# A minibinder against molybdopterin-guanine dinucleotide biosynthesis protein A

The target was molybdopterin-guanine dinucleotide biosynthesis protein A from Peptostreptococcaceae.

Target sequence: MLKIDAIDYAIIYDTREQDIFIPQILRKNGIQTIRRKLDTGDYAIQYKGEYMPPVVVERKACLDELIGNMLDNRKDENGNNRFIRELERAKAQGLKVYLLIQDKDYYMKLITGEYRSKVNTKAISGMIISLLAKYPNLHIIAVDRELSPSMVYKVLYYELREKLKDVV

Starting binder sequence: MDDDFSEEELARRLAARMIELDERMVSGNASDDEEQEAKTHQVLFLIAANNGRIRPFYRILSAFLRRLDR

Modelled complex:
């Protein structure tokens, strides 16, 4: 397996990312981070100050945040809310999107309906199924908040590594 | 047999297995075929939850996770 030297890449986190827990932990573990504006997503990776593989991580603090995004009724002329517009933009740009849900109870809540919205679990799960069907570039990962820095790193690093194998 | 698990206990066990699946999907140890099959299982989880049939899916997922262990 190719191993990329730690000095040769950095995790980019968006200027609008308010939760600095992930960048802080990454830096403590010797992983370079750069705060920079991203057109799409909260996290990306950059190789040798130039190359960025077409992958981003979009972070949600919990299932309730995702549900709120899906149910937002403020829609543009195409009938798309802000969350859908972001997914459409990512698809148009050829980006792979990892939707990282920092909620250890994500799957349990989808079974039990123990979230704030009054929309039942059948409707919520159906909406998520529809997202995954409509956006083949969308991947959903649920993780405990404590493990989210490692997950952001693994997702982005392995995507970079695979792209470097394709060039070399 | 899994018949002895209460619905709450089964839900808790299924949720834990789904987290394990997510971790394996991004581990870098799975082949491309295994990663594609894992994505299929995430969709199957949502369908099982949508239809309320989590007990049969729990058995399918457990067998898949054992295959990923070799």
């Amino acid at each position: 397996m190719l191993k990329i030297d730690a000095i040769d890449y950095a995790i980019i986190y968006d200027t609008r990312e308010q939760d600095i827990f992930i960048p802080q932990i990454l830096r403590k573990n010797g992983i370079q981070t750069i705060r920079r504006k991203l057109d799409t997503g909260d996290y990306a990776i950059q190789y040798k100050g130039e190359y960025m593989p077409p992958v981003v991580v979009e972070r949600k603090a919990c299932l309730d945040e995702l549900i709120g995004n899906m149910l937002d009724n403020r829609k543009d002329e195409n009938g798309n809310n802000r969350f859908i517009r972001e997914l459409e933009r990512a698809k148009a740009q050829g980006l792979k999107v990892y939707l990282l849900i920092q909620d250890k109870d994500y799957y349990m809540k989808l079974i039990t309906g123990e979230y704030r919205s009054k929309v039942n679990t059948k409707a919520i799960s159906g909406m998520i199924i529809s997202l995954l069907a409509k956006y083949p570039n969308l991947h959903i990962i649920a993780v405990d908040r404590e493990l989210s820095p490692s997950m952001v790193y693994k997702v982005l690093y392995y995507e970079l590594r695979e792209k470097l194998k394709d060039v070399v | 047999m899994d018949d002895d698990f209460s619905e709450e206990e089964l839900a808790r066990r299924l949720a834990a297995r789904m987290i394990e699946l997510d971790e394996r999907m991004v581990s870098g140890n799975a082949s491309d075929d295994e990663e594609q099959e894992a994505k299929t299982h995430q969709v199957l989880f949502l369908i099982a939850a949508n239809n309320g049939r989590i007990r049969p899916f729990y058995r399918i997922l457990s067998a898949f996770l054992r295959r990923l262990d070799r």

All structures and binding effects described here were predicted by computation, and none was measured.

## The contacts around target Tyr107 and Ile111

The first variant was Met18Val, in binder helix 1, where the methionine lay against target Tyr107. It ranked far below the starting design and could not be placed reliably on the target. A short, branched valine probably could not reach the ring as methionine did, and it also suits a helix less well.

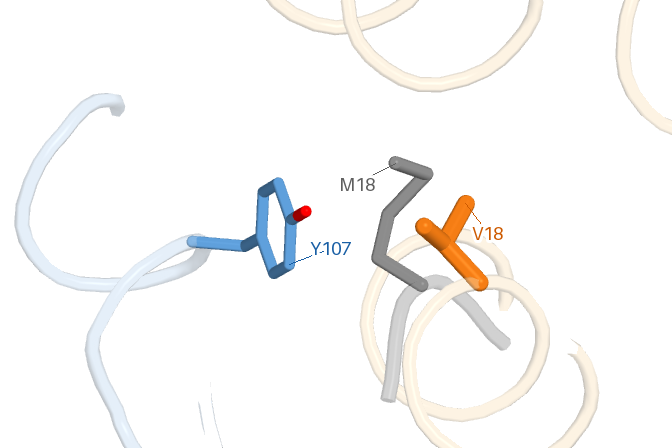
Binder Met18Val beside target Tyr107, with the old side chain in gray, the new one in orange and the target in blue. The close-ups each come from a single predicted structure, whose polar contacts are dashed; only those that persist from model to model count as bonds in the text.

Ile54Arg changed a helix 3 residue that only grazed target Ile111. The calculation strongly disfavored it and gave no dependable complex. So slight a contact hardly explained the loss, though the isoleucine may have supported the binder's own fold.

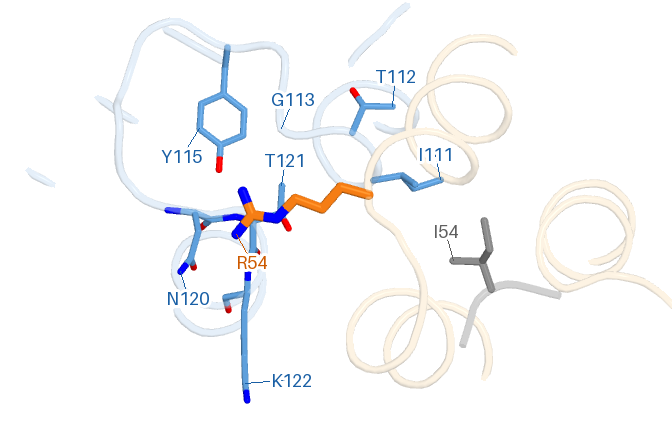
Ile54Arg laid onto the earlier design's pose, near target Ile111, Thr112 and Tyr115.

Gly28Asp/Phe45Arg/Asn50Leu altered a loop and helix 2. Binder Gly28 had brushed target Tyr158 and Arg161, while Phe45 had rested on target Tyr107, Leu110 and Ile111. Binder Asn50 had hydrogen-bonded to target Ser125 and the Lys122 backbone. The combination was predicted to be very harmful, leaving the binding mode uncertain. A charge in a hydrophobic patch and the loss of hydrogen bonds were both plausible causes, but they could not be separated.

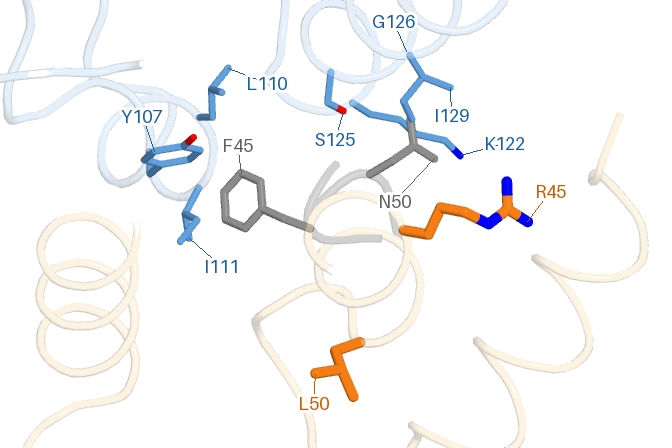
Phe45Arg and Asn50Leu laid onto the earlier pose, with target Tyr107, Leu110, Ile111, Lys122 and Ser125.

In Leu14Pro/Lys39Met/Phe45Ile, the same phenylalanine was replaced along with binder Leu14, which touched target Ile111, and binder Lys39, which lay on target His139 and hydrogen-bonded to the Pro136 backbone. This variant ranked far lower, with no trustworthy placement. Proline could have disrupted helix 1, methionine could not donate lysine's hydrogen bond, and isoleucine lacked the broad ring. Any of these might have contributed.

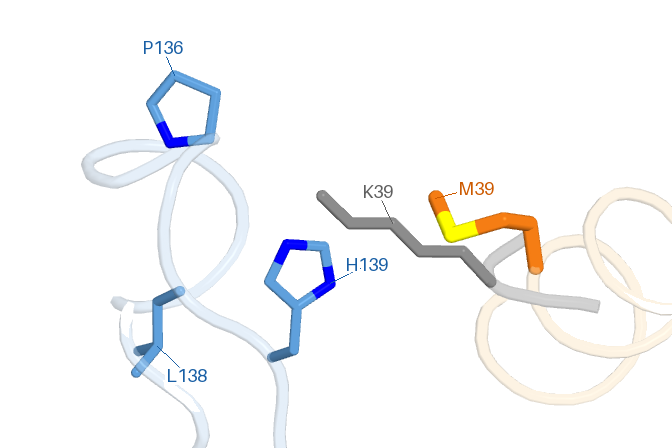
Lys39Met laid onto the earlier pose, beside target Pro136, Leu138 and His139.

Phe45Leu changed only the residue that covered target Tyr107, Leu110 and Ile111. It was strongly disfavored, and no convincing complex emerged. Because leucine is also hydrophobic, the result suggested that the patch needed the size or flat shape of the ring.

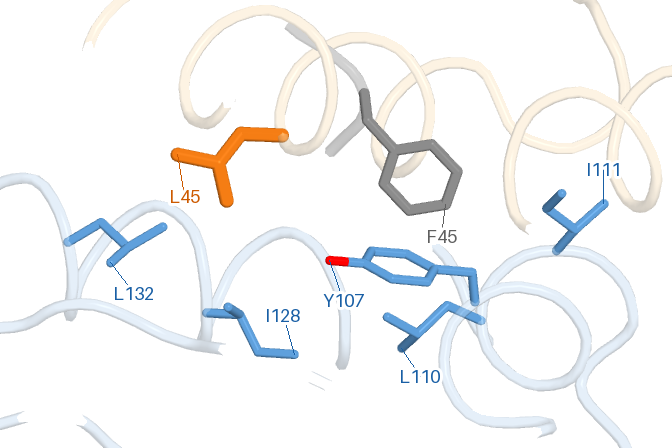
Phe45Leu laid onto the earlier pose, among target Tyr107, Leu110, Ile111, Ile128 and Leu132.

Met18Phe put a ring in place of the binder methionine on target Tyr107. The prediction was one of considerable harm, without a settled pose. Taken with the valine result, this suggested that methionine's slender, flexible chain fitted where branched or rigid groups did not.

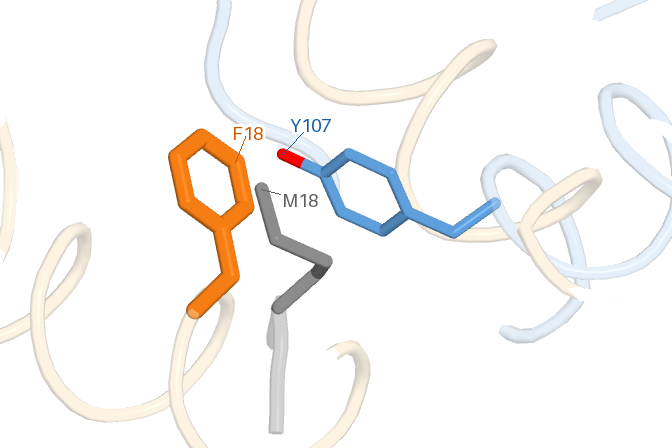
Met18Phe next to target Tyr107.

Ala15Met lengthened a small helix 1 residue that sat against target Tyr107 and Met108. It ranked far lower, and its contacts could not be read with confidence. The alanine probably let the helix approach closely, leaving little room for a longer chain.

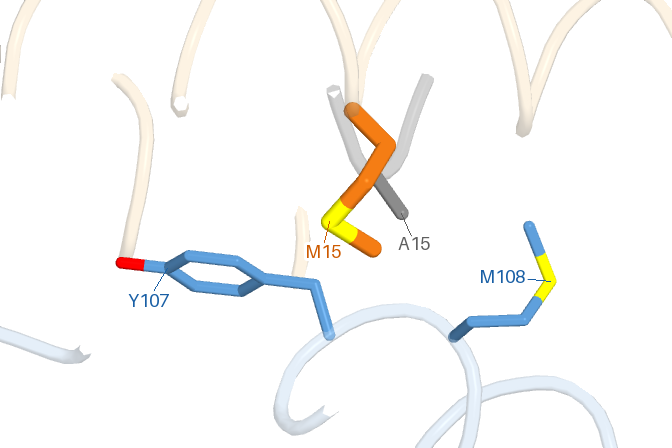
Ala15Met with target Tyr107 and Met108.

Leu46Phe enlarged the helix 2 residue that nestled against target Ile128 and Ile129. The calculation heavily disfavored it and found no secure arrangement of the two proteins. A rigid ring may have crowded a space suited to leucine.

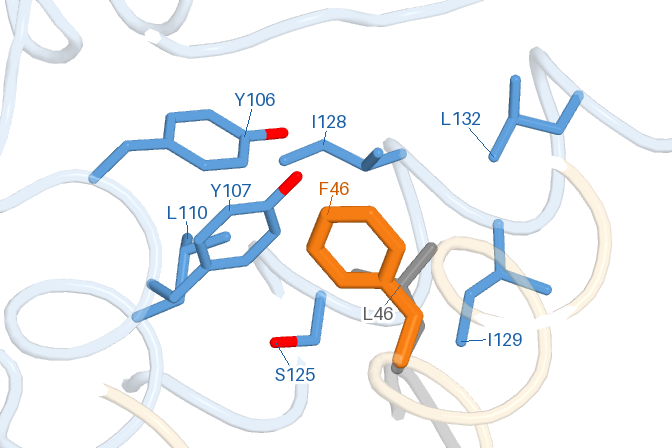
Leu46Phe among target Tyr107, Leu110, Ile128, Ile129 and Leu132.

Ala15Trp returned to the binder alanine facing target Tyr107 and Met108. It ranked lower than the starting design, which was still the best design so far, and it lacked a reliable pose. Crowding was again plausible, although size did not explain why tryptophan cost less than methionine.

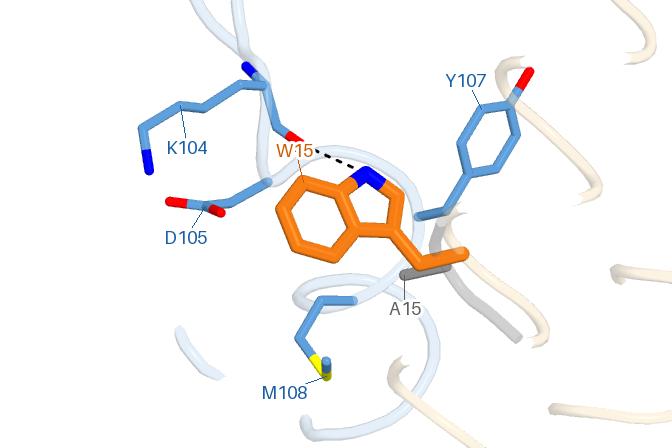
Ala15Trp near target Lys104, Asp105, Tyr107 and Met108.

## The target's Pro136 loop and neighboring strands

Lys39Arg replaced the helix 2 lysine that touched target His139 and hydrogen-bonded to the Pro136 backbone. It ranked far higher and was carried forward as the best design so far. Binder Arg39 hydrogen-bonded to the backbones of target Leu132, Tyr135 and Leu138, and lay against Leu132, Pro136 and His139. The charge was unchanged, so the likely advantage was geometric: arginine's flat guanidinium group can donate hydrogen bonds to several carbonyls at once. Binder Glu35 also gained a salt bridge with target Lys96 and a hydrogen bond to target Tyr98, although it came near the like charge of target Glu159.

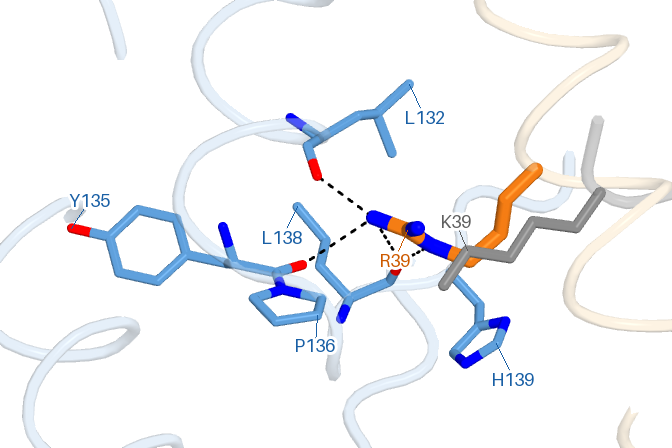
Lys39Arg with target Leu132, Tyr135, Pro136, Leu138 and His139.

Ile19Met/Glu23Ala/Glu35Met was made on the Arg39 design. Binder Ile19 had contacted target Tyr107 and Ala142, and binder Glu23 had skimmed target Met151. Binder Glu35 had touched target His139 in addition to its polar contacts. The set was predicted to be harmless but no better, and was not kept. Binder Met19 additionally reached target Lys104 and Val143, while Ala23 stayed marginal and Met35 only brushed target Tyr98 and His139. Extra packing and relief of charge repulsion may have offset the lost polar bonds, or each change may have mattered little.

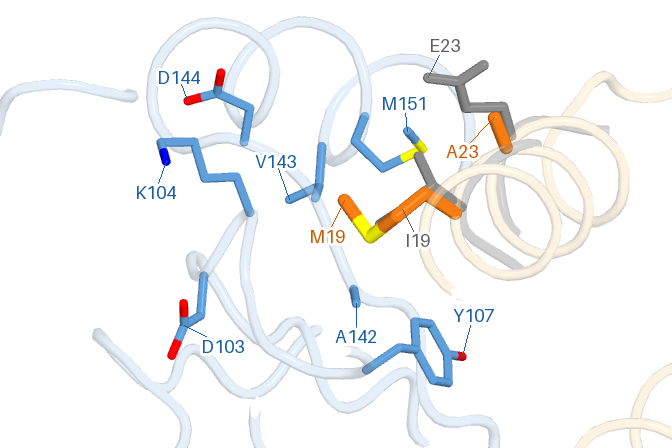
Ile19Met and Glu23Ala with target Lys104, Tyr107, Ala142, Val143 and Met151.

Val26Met changed a helix 1 valine seated against target Tyr98, Ile141, Met151 and Val155. It was strongly disfavored. The methionine kept those neighbors, but binder Arg39 lost its packing against target His139, and binder Asn50 lost its hydrogen bond to target Ser125. The longer side chain may have nudged the whole binder, loosening contacts elsewhere.

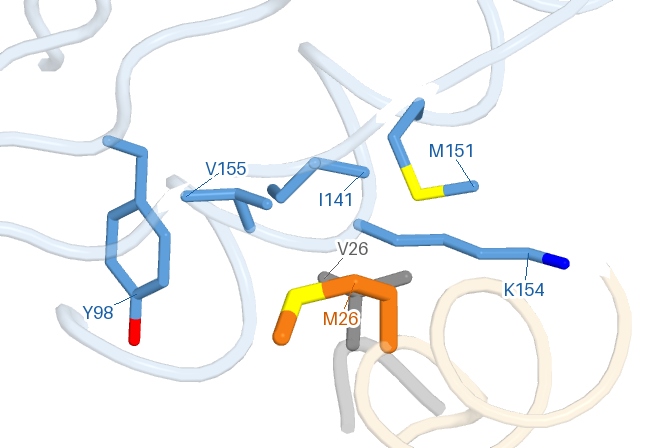
Val26Met among target Tyr98, Ile141, Met151, Lys154 and Val155.

## Binder helices 1 and 2 along the target's Tyr107 helix

Phe45Met exchanged the binder ring on target Tyr107, Leu110 and Ile111 for a flexible chain. It ranked far below the best design so far and yielded no credible complex. Like leucine, methionine apparently could not replace the broad aromatic surface.

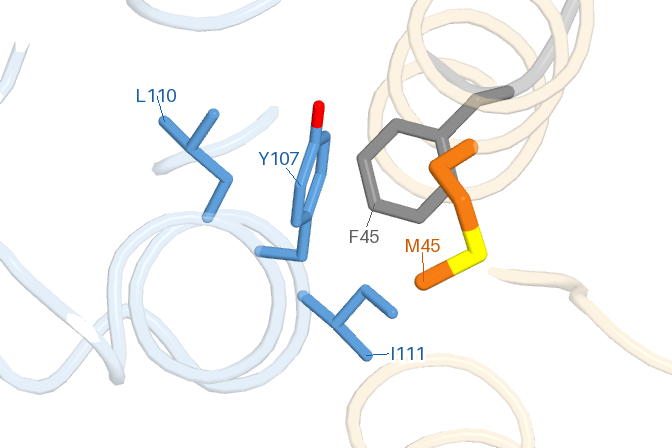
Phe45Met against target Tyr107, Leu110 and Ile111.

Ala49Val enlarged a helix 2 alanine in contact with target Ile111. It ranked about the same and was not carried forward. The valine also reached target Ser125, and binder Leu14 regained contact with target Ile111. However, binder Arg39, Val43 and Asn50 lost packing against target His139, Ile129 and Lys122, respectively. The added bulk seemed to trade some contacts for others.

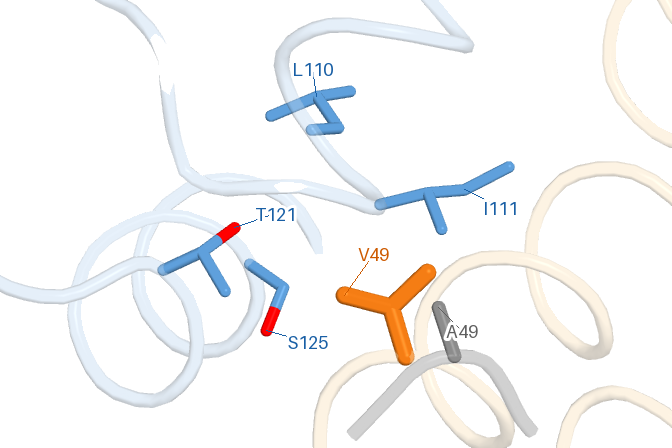
Ala49Val near target Leu110, Ile111, Thr121 and Ser125.

Ala15Gly/Asp32Asn/Gln36Tyr removed the binder methyl group facing target Tyr107 and Met108 and changed two peripheral residues. Binder Asp32 had lightly touched target Lys96, and binder Gln36 had grazed target Pro136 and His139. The variant was predicted to be very harmful, and its placement was unresolved. Glycine could have cost both packing and helix stability, but its effect was not isolated.

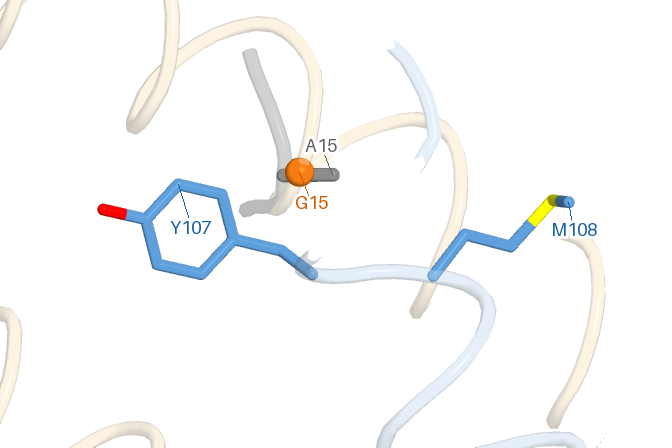
Ala15Gly beside target Tyr107 and Met108.

Phe45Leu was then made with binder Arg39 present, again removing the ring from target Tyr107, Leu110 and Ile111. It ranked far lower, with no well-defined pose. The arginine's hydrogen bonds apparently could not compensate for poorer packing in this patch.

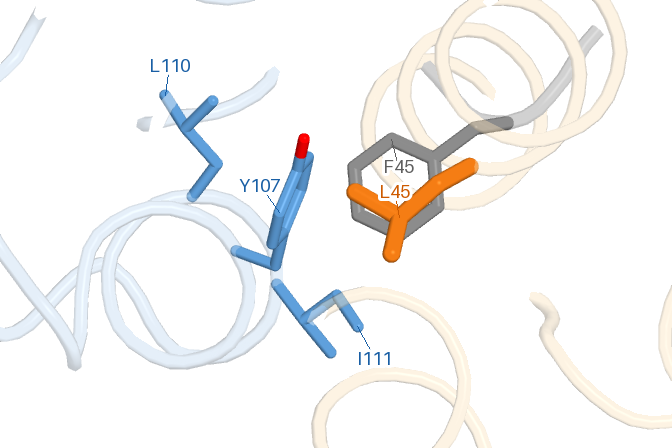
Phe45Leu with target Tyr107, Leu110 and Ile111.

Ala11Gln/Arg17Lys/Ile19Met lay entirely in helix 1. Binder Ala11 had touched target Met108 and Ile111, binder Arg17 had made no consistent target contact, and binder Ile19 had rested on target Tyr107 and Ala142. The calculation favored this variant, which became the best design so far. Gln11 kept the alanine's partners, Lys17 still had no steady partner, and Met19 extended its contacts to target Lys104 and Val143. Target Leu110 now met binder Leu46 instead of Phe45, and binder Asn50 gained contact with target Thr121. Methionine's reach may have helped, but the same substitution had appeared in a neutral variant, and none of the three could be credited alone.

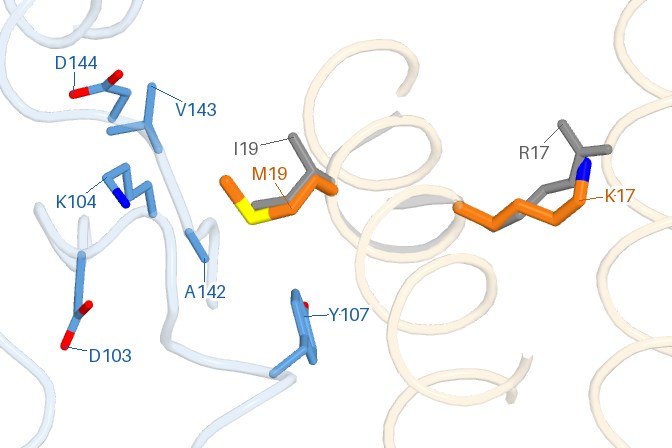
Ile19Met and Arg17Lys, shown with target Lys104, Tyr107, Ala142 and Val143.

Gln11Ser/Arg12Phe/Met18Trp was built on that design. Binder Gln11 had lain against target Met108 and Ile111, Arg12 had just reached target Met108, and Met18 had contacted target Tyr107. The variant ranked far lower and could not be positioned with confidence. A poorly fitting tryptophan would agree with the earlier substitutions of Met18, though the other two changes may have shared the cost.

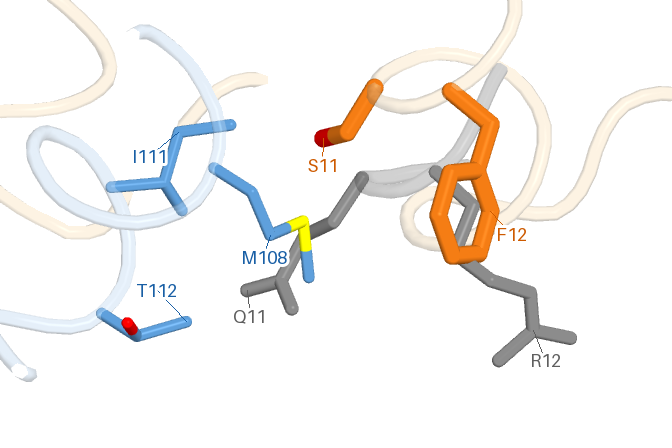
Gln11Ser and Arg12Phe laid onto the earlier pose, near target Met108, Ile111 and Thr112.

## The interface as a whole

The best design overall carried Ala11Gln/Arg17Lys/Ile19Met/Lys39Arg. It ranked far higher than the start, and its interface was predicted with confidence.

Final binder sequence: MDDDFSEEELQRRLAAKMMELDERMVSGNASDDEEQEARTHQVLFLIAANNGRIRPFYRILSAFLRRLDR

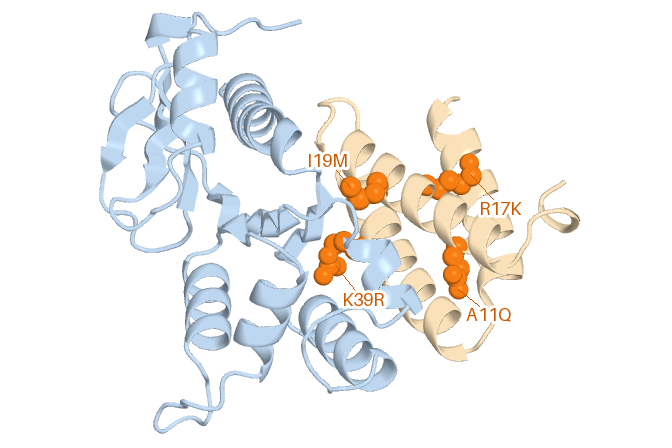
The final complex, with the target in pale blue, the binder in pale orange and the side chains that differ from the start as orange spheres.

The predictions favored a closely fitted hydrophobic surface around target Tyr107, Met108 and Ile111, supplied by a small alanine at binder position 15, a flexible methionine at 18 and an aromatic phenylalanine at 45. They also preferred leucine to phenylalanine at binder position 46, against target Ile128 and Ile129, and valine to methionine at 26, against target Ile141, Met151 and Val155. Binder positions 11, 19 and 49 were more accommodating, accepting glutamine, methionine and valine, respectively.

Among polar residues, the clearest predicted preference was for arginine at binder position 39, bonding to the target backbone around the Pro136 loop. Binder Asp22 and Gln42 hydrogen-bonded to target Tyr107 and the nearby strand backbone, and binder Asn50 to target Thr121, Lys122 and Ser125, although their individual importance was not tested. The salt bridge from binder Glu35 appeared dispensable in one combination.

The calculations argued against enlarging binder positions 15, 26 or 46, replacing Met18 with a branched or aromatic residue, removing the Phe45 ring, or putting arginine at 54. They favored preserving the shape of the hydrophobic contacts while adding hydrogen bonds to the target backbone beside them.